A protein surface that mixes exposed nonpolar side chains with charged ones sets a binder a chemical problem: it must cover the greasy parts without burying a charge that has no partner. The site here, on a MerR family transcriptional regulator from Actinomycetes, was such a surface, built mostly from helices.

Target sequence: MITIGQLARYAGVTIKAVRVYHQRGLLPEPARDDSGYRRYSAEDAVDLVKIKTLARAGVPLARVKELLAADSDEFAAAIAEIDRMLAERAEEIRRTRERIAELSCGDRLFVSTDVAEYLDRLHHLGISERSIRMERDIWILLQSVAPKQASDWIADKLNAIDDPQFRAIYLDYDAAFDCPPPTTRA

Starting minibinder sequence: MDKEVLAFIYHRLYRIVYESPDSEELKEMLKEAKKVFKENPDVSKFVRMEAKQLIEILEKLIKIAEKN

A model of the two together, with the target as the first chain:
Amino acid sequence: MITIGQLARYAGVTIKAVRVYHQRGLLPEPARDDSGYRRYSAEDAVDLVKIKTLARAGVPLARVKELLAADSDEFAAAIAEIDRMLAERAEEIRRTRERIAELSCGDRLFVSTDVAEYLDRLHHLGISERSIRMERDIWILLQSVAPKQASDWIADKLNAIDDPQFRAIYLDYDAAFDCPPPTTRA
Amino acid sequence: MDKEVLAFIYHRLYRIVYESPDSEELKEMLKEAKKVFKENPDVSKFVRMEAKQLIEILEKLIKIAEKN
């Protein structure tokens, strides 16, 4: 016969965990002896190890009592159900990580497909990276401020960039942009 | 003429994106944009398109700034 502290040490759990298992009805709570101590048997220690084993495997405490009382068919069915629930949660976590990874692709995530196409066209045209970055930031703002108009405006830009006159005007602007602004380069 | 008006437009867009203009600064930009558009009727259709977009952007941003 052992104390609650000795029981907890044998099973590798805290005394607090043992008290939770008593509250949950997973482990019978013995009466106090004449000295005021609760005394536990070897069977109590075995039961506590079983409870700990299931809890560490991810079995919800609400299901542990059922599993300890189950026959072999009931136990197998309950474990299969718990495994299915865990697989569903793992898949949700995987999808969440996938969505976060898409956020890490920054440039494509913040702009529409049509805007990304336009920026790629500017790159192939030979527009400076500084100007492409500024275009990207402008479009991020436009899509936030005027989402309906942004769709119309990008269509206009995609049509315009096919025109050699537009390309020439923009290339001339981009080349002049390398000149110092009047107020900041002194 | 096209280059100069385009440079004006993109300089204002730069300020809008990077310099956080208040509602009074946005109103001044709108006045300037309308004046430049009116005073330069011979710019290419592409530069006119850009000027109209700047004006619409400024109008929307002023509404947003006045709500705050």

All structures and outcomes came from computation, and none was measured. The binder had 68 residues, so every residue numbered above 100 belongs to the target and all the others named belong to the binder. Binder helix 1 lay along Met134, Asp137, Ile138 and Tyr173, while helix 3 ran from Phe166 past Lys157 and Trp153 to Val145. Each mutant was made from, and compared with, the best design so far, called the parent.

The first mutant was Lys3Arg+Tyr18Phe+Ile64Leu. Lys3 had rested against Asp172, Tyr18 had hydrogen-bonded to Asp137, and Ile64 had met Val145. The combination was predicted to destabilize the complex severely. All three new side chains only grazed those partners, and the binder settled in a different position. Phenylalanine lacks the hydroxyl that bonded to Asp137, a plausible cause, although the other substitutions may have contributed.

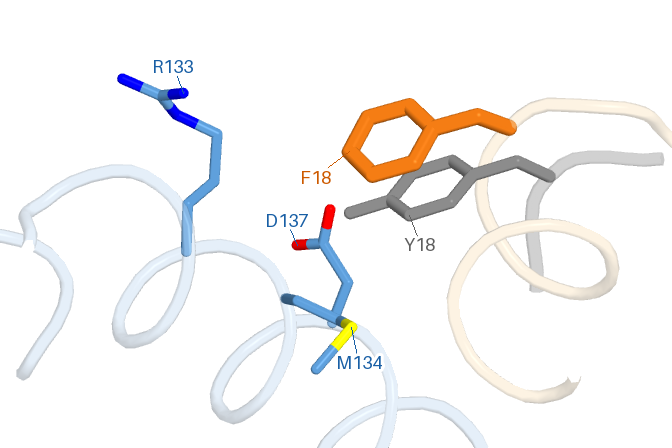
Tyr18Phe near the target's Arg133, Met134 and Asp137, with the old side chain gray, the new one orange and target residues blue. Only one of the repeated predictions is pictured each time, with dashes for its possible hydrogen bonds; the text follows the consensus of the predictions, so the two can differ.

Asp2Glu+Lys3Tyr+Glu56Gln altered Asp2, which lay against Ile169, Lys3 beside Asp172, and Glu56, which hydrogen-bonded to Trp153. The model predicted a less stable complex. Glu2 hardly reached Ile169, Tyr3 turned to Tyr173, and Gln56 bonded to Gln149 instead. Giving up a carboxylate suited to the tryptophan's NH may have been costly, as may Phe46's loss of Asp163 and Gln165.

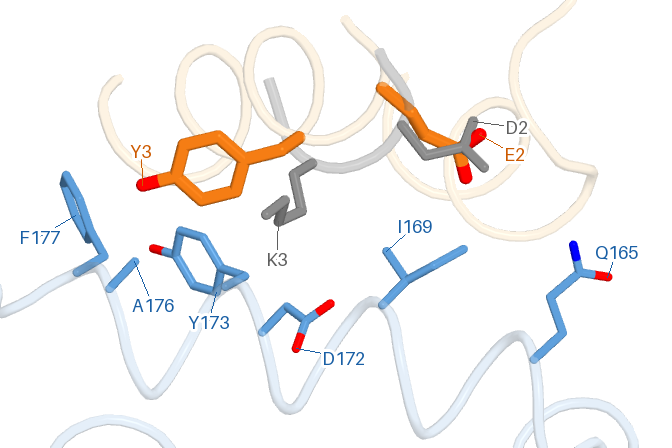
Lys3Tyr and Asp2Glu with the target's Ile169, Asp172 and Tyr173.

Lys60Val+Ile64Val shortened two helix 3 side chains that had contacted Ala146 and Val145, respectively. This pair was predicted to stabilize the complex and became the parent. Val60 brushed Val145, Ala146, Gln149 and Trp153, while Val64 made no lasting contact. Elsewhere, Met49 gained Ala160, and Gln53 hydrogen-bonded to the backbone of Trp153. Less bulk at this end perhaps let the rest of the helix seat better.

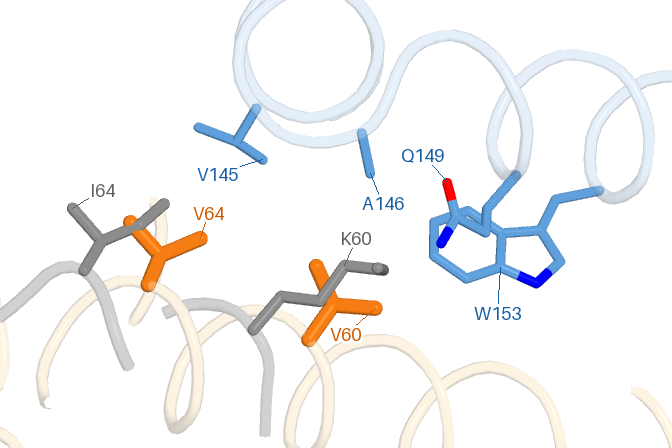
Lys60Val and Ile64Val with the target's Val145, Ala146, Gln149 and Trp153.

In Ile16Leu+Val17Trp, the old Ile16 had skimmed Leu141, and Val17 had sat against Asp137 and Ile138. A large destabilization was predicted. Leu16 lost touch with the target. Trp17 reached Met134 and bonded to Asp137, but the hydrogen bonds from Tyr10 to Glu135 and from Tyr18 to Asp137 disappeared. The bulky indole probably gained its contacts at its neighbors' expense.

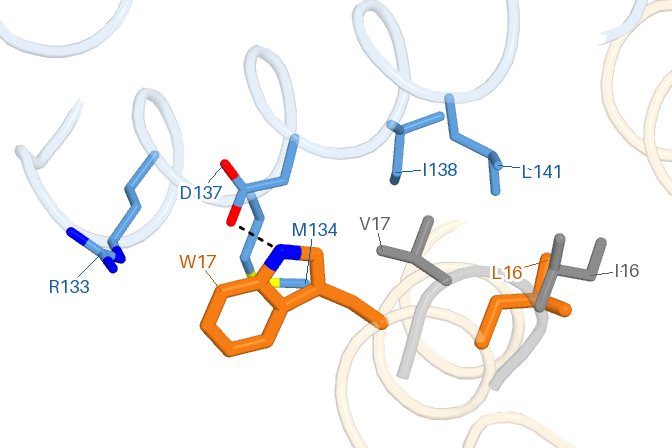
Val17Trp and Ile16Leu with the target's Met134, Asp137, Ile138 and Leu141.

Lys3Leu+Ala7Gly+Tyr10Met reworked helix 1. In the parent, Lys3 formed a salt bridge with Asp172, Ala7 touched Tyr173 and Phe177, and Tyr10 lay against Met134 and Tyr173 while hydrogen-bonding to Glu135. The substitutions were predicted to stabilize the complex, and all were carried forward. Leu3 covered Asp172 and Tyr173, Gly7 only just met Tyr173, and Met10 nestled among Met134, Tyr170 and Tyr173. A better nonpolar fit around the tyrosines apparently outweighed the lost polar bonds, though no single substitution could be credited.

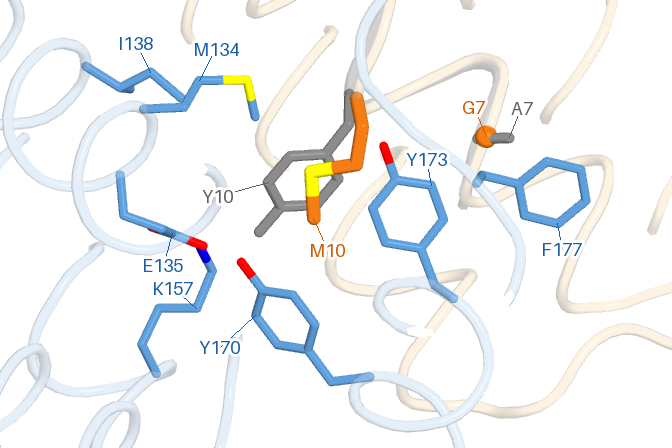
Tyr10Met and Ala7Gly with the target's Met134, Glu135, Tyr170 and Tyr173.

Val17Ala+Ser44Leu paired the valine against Asp137 and Ile138 with a loop serine at the edge of Ile169. The complex was predicted to lose stability. Ala17 kept only faint contact with Ile138. Leu44 engaged Gln165 and Ile169, while Phe46 lost Asp163 and Gln165. Alanine may have underfilled the space that tryptophan had crowded, or the leucine may have disturbed Phe46.

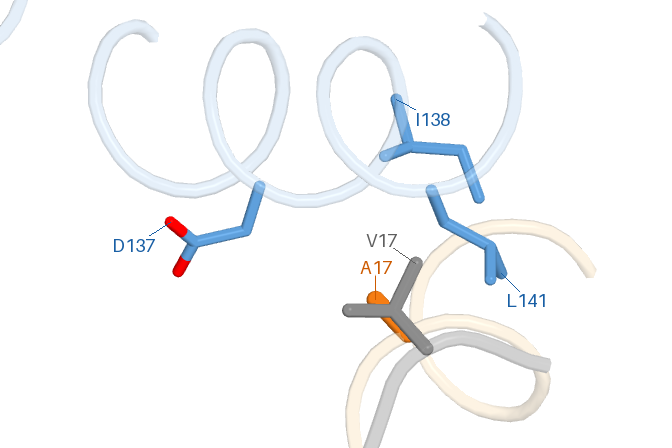
Val17Ala with the target's Asp137, Ile138 and Leu141.

Leu3Asn+Met10Phe replaced the leucine over Asp172 and Tyr173 and the methionine among Met134, Tyr170 and Tyr173. These substitutions were predicted to destabilize the complex. Phe10 kept the same partners, but Asn3 scarcely reached its own. The short, polar amide was the likelier culprit, being a poor cover for an aromatic ring.

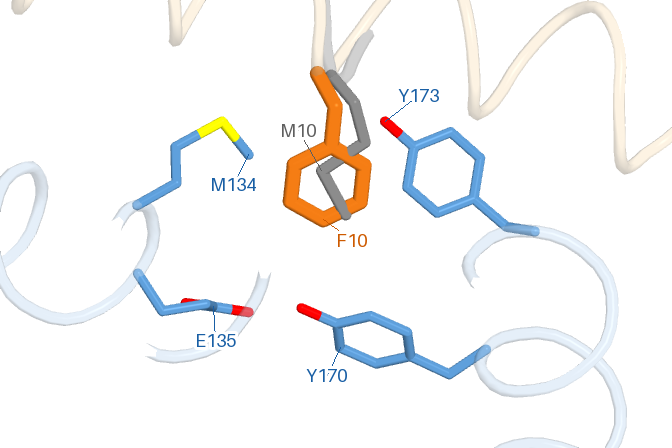
Met10Phe with the target's Met134, Glu135, Tyr170 and Tyr173.

Tyr14Pro+Tyr18His+Phe46Asn exchanged aromatic residues on both helices. Tyr14 had contacted Met134, Tyr18 had bonded to Asp137, and Phe46 had sat among Ala160, Asp163, Gln165 and Phe166. Predicted stability fell sharply. The binder moved, Pro14 stayed near Met134, His18 left Asp137, and Asn46 held only Asp163, to which it hydrogen-bonded. Proline tends to distort a helix, and asparagine cannot fill a phenyl ring's space, so several causes were plausible.

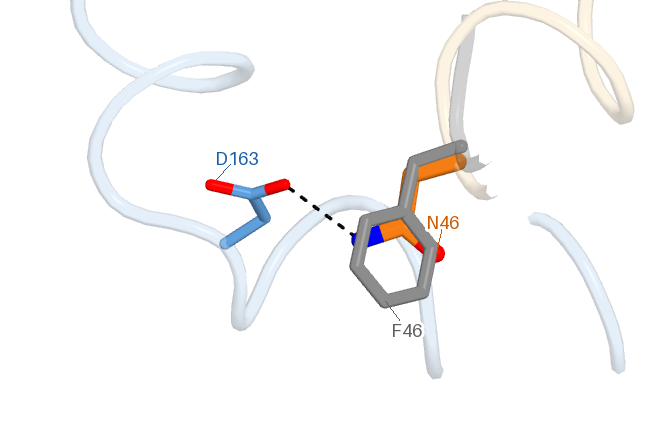
Phe46Asn beside the target's Asp163, with the old binder laid onto the new pose.

Next came Leu6Asp+Tyr14Val+Val60Gln. Leu6 had leaned on Tyr173, Tyr14 on Met134, and Val60 lightly on Ala146, Gln149 and Trp153. This mutant was predicted to destabilize the complex strongly. Gln60 pressed against Ala146, but Asp6 and Val14 retained little of their predecessors' contact, and Met10 lost Met134. A carboxylate in place of leucine probably suited the Tyr173 ring poorly.

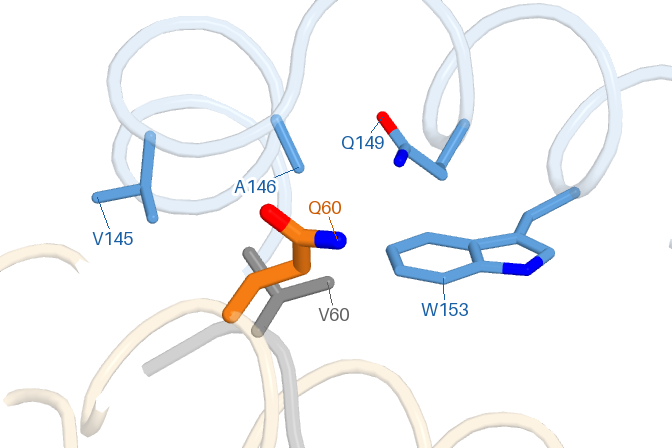
Val60Gln with the target's Val145, Ala146, Gln149 and Trp153.

Phe37Tyr+Phe46Tyr+Val60Phe involved Phe37, off the interface in helix 2, Phe46 in its site by Phe166, and the lightly engaged Val60. The prediction was destabilization. Tyr37 stayed clear of the target, Tyr46 bonded to Asp163 but lost Gln165, and Phe60 lay against Val145, Ala146 and Gln149. The new contacts did not explain the decline.

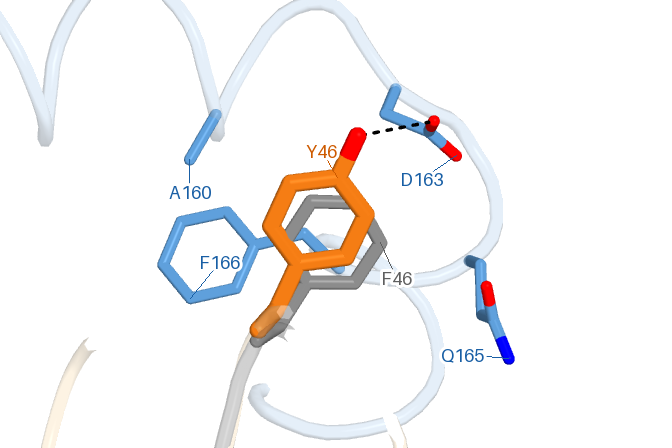
Phe46Tyr with the target's Ala160, Asp163, Gln165 and Phe166.

Before Asp2Leu+Met49Asp+Val60Trp, Asp2 grazed Ile169, Met49 spanned Asp156, Lys157 and Ala160, and Val60 sat loosely near Ala146. The resulting complex was predicted to be far less stable. Trp60 met Val145, Ala146 and Gln149, but neither Leu2 nor Asp49 held the target. Aspartate lacks methionine's nonpolar reach and may have been repelled by Asp156.

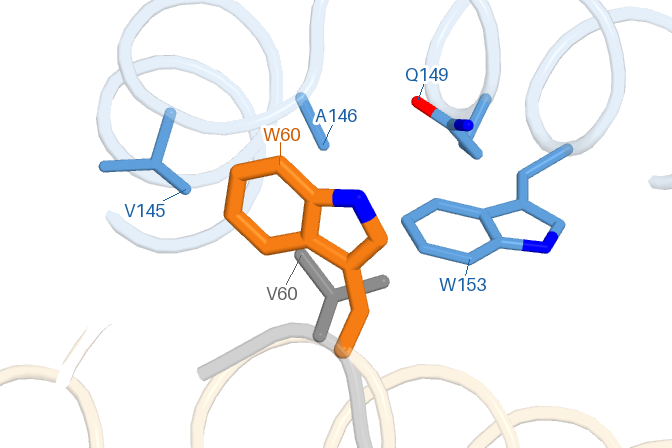
Val60Trp with the target's Val145, Ala146, Gln149 and Trp153.

Leu3Phe+Tyr14His+Val17Leu changed the residues facing Asp172 and Tyr173, Met134, and Asp137 and Ile138, in that order. It was predicted to destabilize the complex greatly. Each replacement kept its partners, and Phe3 added Ala176, yet Tyr18 lost its close fit against Asp137 and Phe46 lost Ala160 and Asp163. Extra bulk at positions 3 and 17 may have pushed the binder out of register.

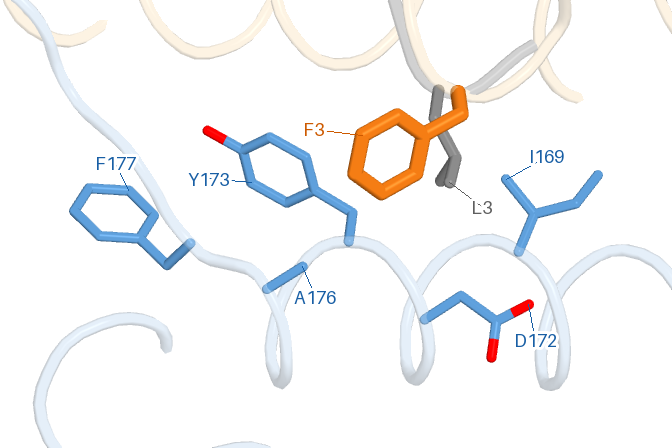
Leu3Phe with the target's Asp172, Tyr173, Ala176 and Phe177.

Leu6Phe+Tyr14Glu swapped the leucine on Tyr173 and the tyrosine on Met134. Predicted stability was essentially unchanged, and the parent was kept. Phe6 spread across Ile169, Tyr170 and Tyr173, and Glu14 still touched Met134, though Met10 no longer did. Either both substitutions were tolerated or their effects cancelled.

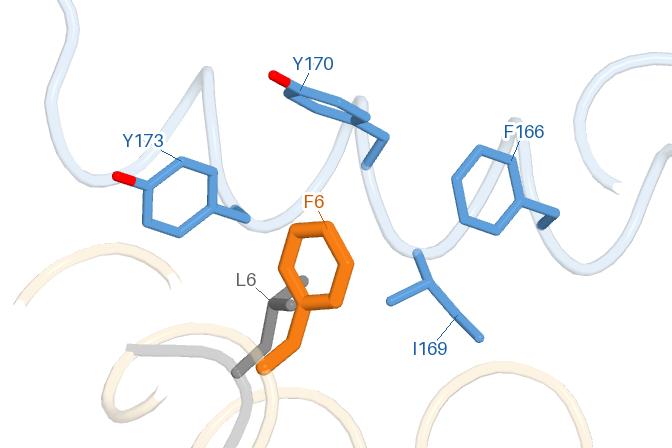
Leu6Phe with the target's Phe166, Ile169, Tyr170 and Tyr173.

Leu3Lys+Gln53Ile restored the original lysine where leucine had covered Asp172 and Tyr173, and replaced the glutamine bonded to the Trp153 backbone. A steep loss of stability was predicted. Lys3 only brushed Asp172 and Ala176. Ile53 still touched Trp153, but its side chain could not hydrogen-bond, and Glu50 loosened against Lys157. Both helices had probably lost some grip.

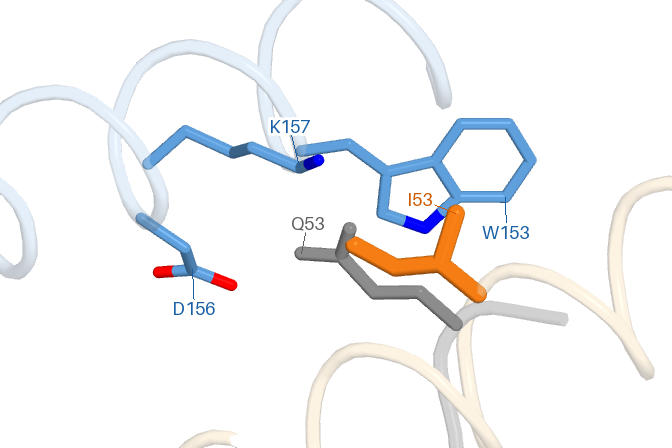
Gln53Ile with the target's Trp153, Asp156 and Lys157.

Ile16Leu+Val60Met altered two marginal contacts, one with Leu141 and the other with Ala146, Gln149 and Trp153. The pair was predicted to destabilize the complex. Leu16 still skimmed Leu141, and Met60 settled on Ala146. These contacts offered no clear reason, although every mutant that enlarged Val60 had fared worse.

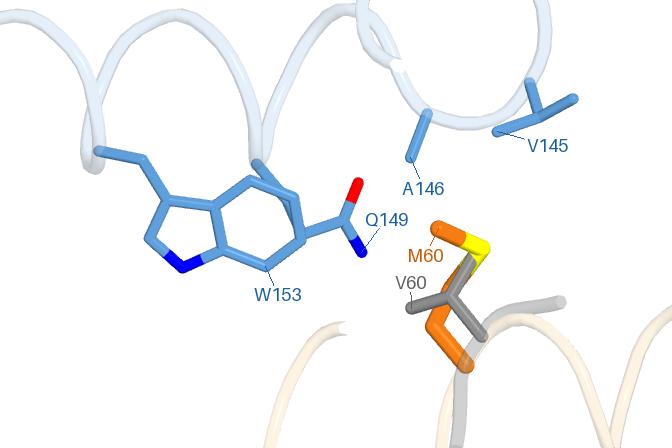
Val60Met with the target's Val145, Ala146, Gln149 and Trp153.

The best design was therefore the starting binder with Lys3Leu+Ala7Gly+Tyr10Met+Lys60Val+Ile64Val. It was predicted to form a far more stable complex than the start, with a confidently modelled interface.

Final sequence: MDLEVLGFIMHRLYRIVYESPDSEELKEMLKEAKKVFKENPDVSKFVRMEAKQLIEILEVLIKVAEKN

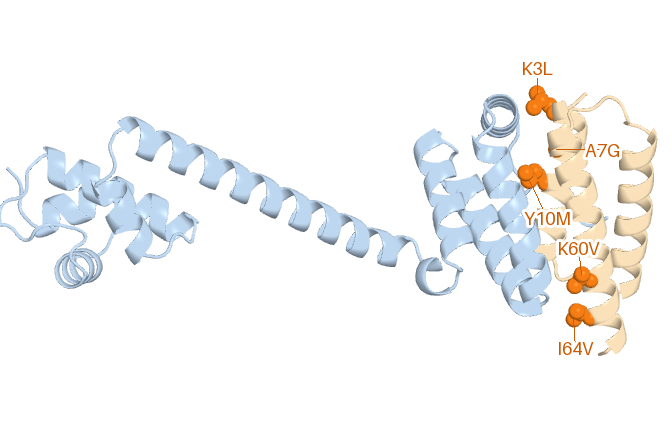
The whole final complex, with the target pale blue, the binder pale orange and the side chains that differ from the start as orange spheres.

Because substitutions always came in groups, the preferences at single positions remained inferences. On helix 1, the predictions favored nonpolar cover for the target's Tyr170 and Tyr173: leucine at 3, leucine or possibly phenylalanine at 6, and methionine at 10. Leu13 and a modestly sized Val17 covered Ile138, and Tyr18 supplied a hydroxyl to Asp137. On helix 3, they favored Phe46 beside Phe166, Met49 across Asp156 to Ala160, and small valines at 60 and 64. Glu50 paired with Lys157, Gln53 and Glu56 hydrogen-bonded to Trp153, and Ile57 lay against Leu142 and Trp153.

The predictions argued against aspartate at 6 or 49, proline within helix 1, polar or aromatic residues at 3, extra bulk at 17 or 60, and removal of the hydrogen bonds at 18, 53 and 56. Above all, they favored side chains that fitted without disturbing their neighbors over those that merely touched more of the target.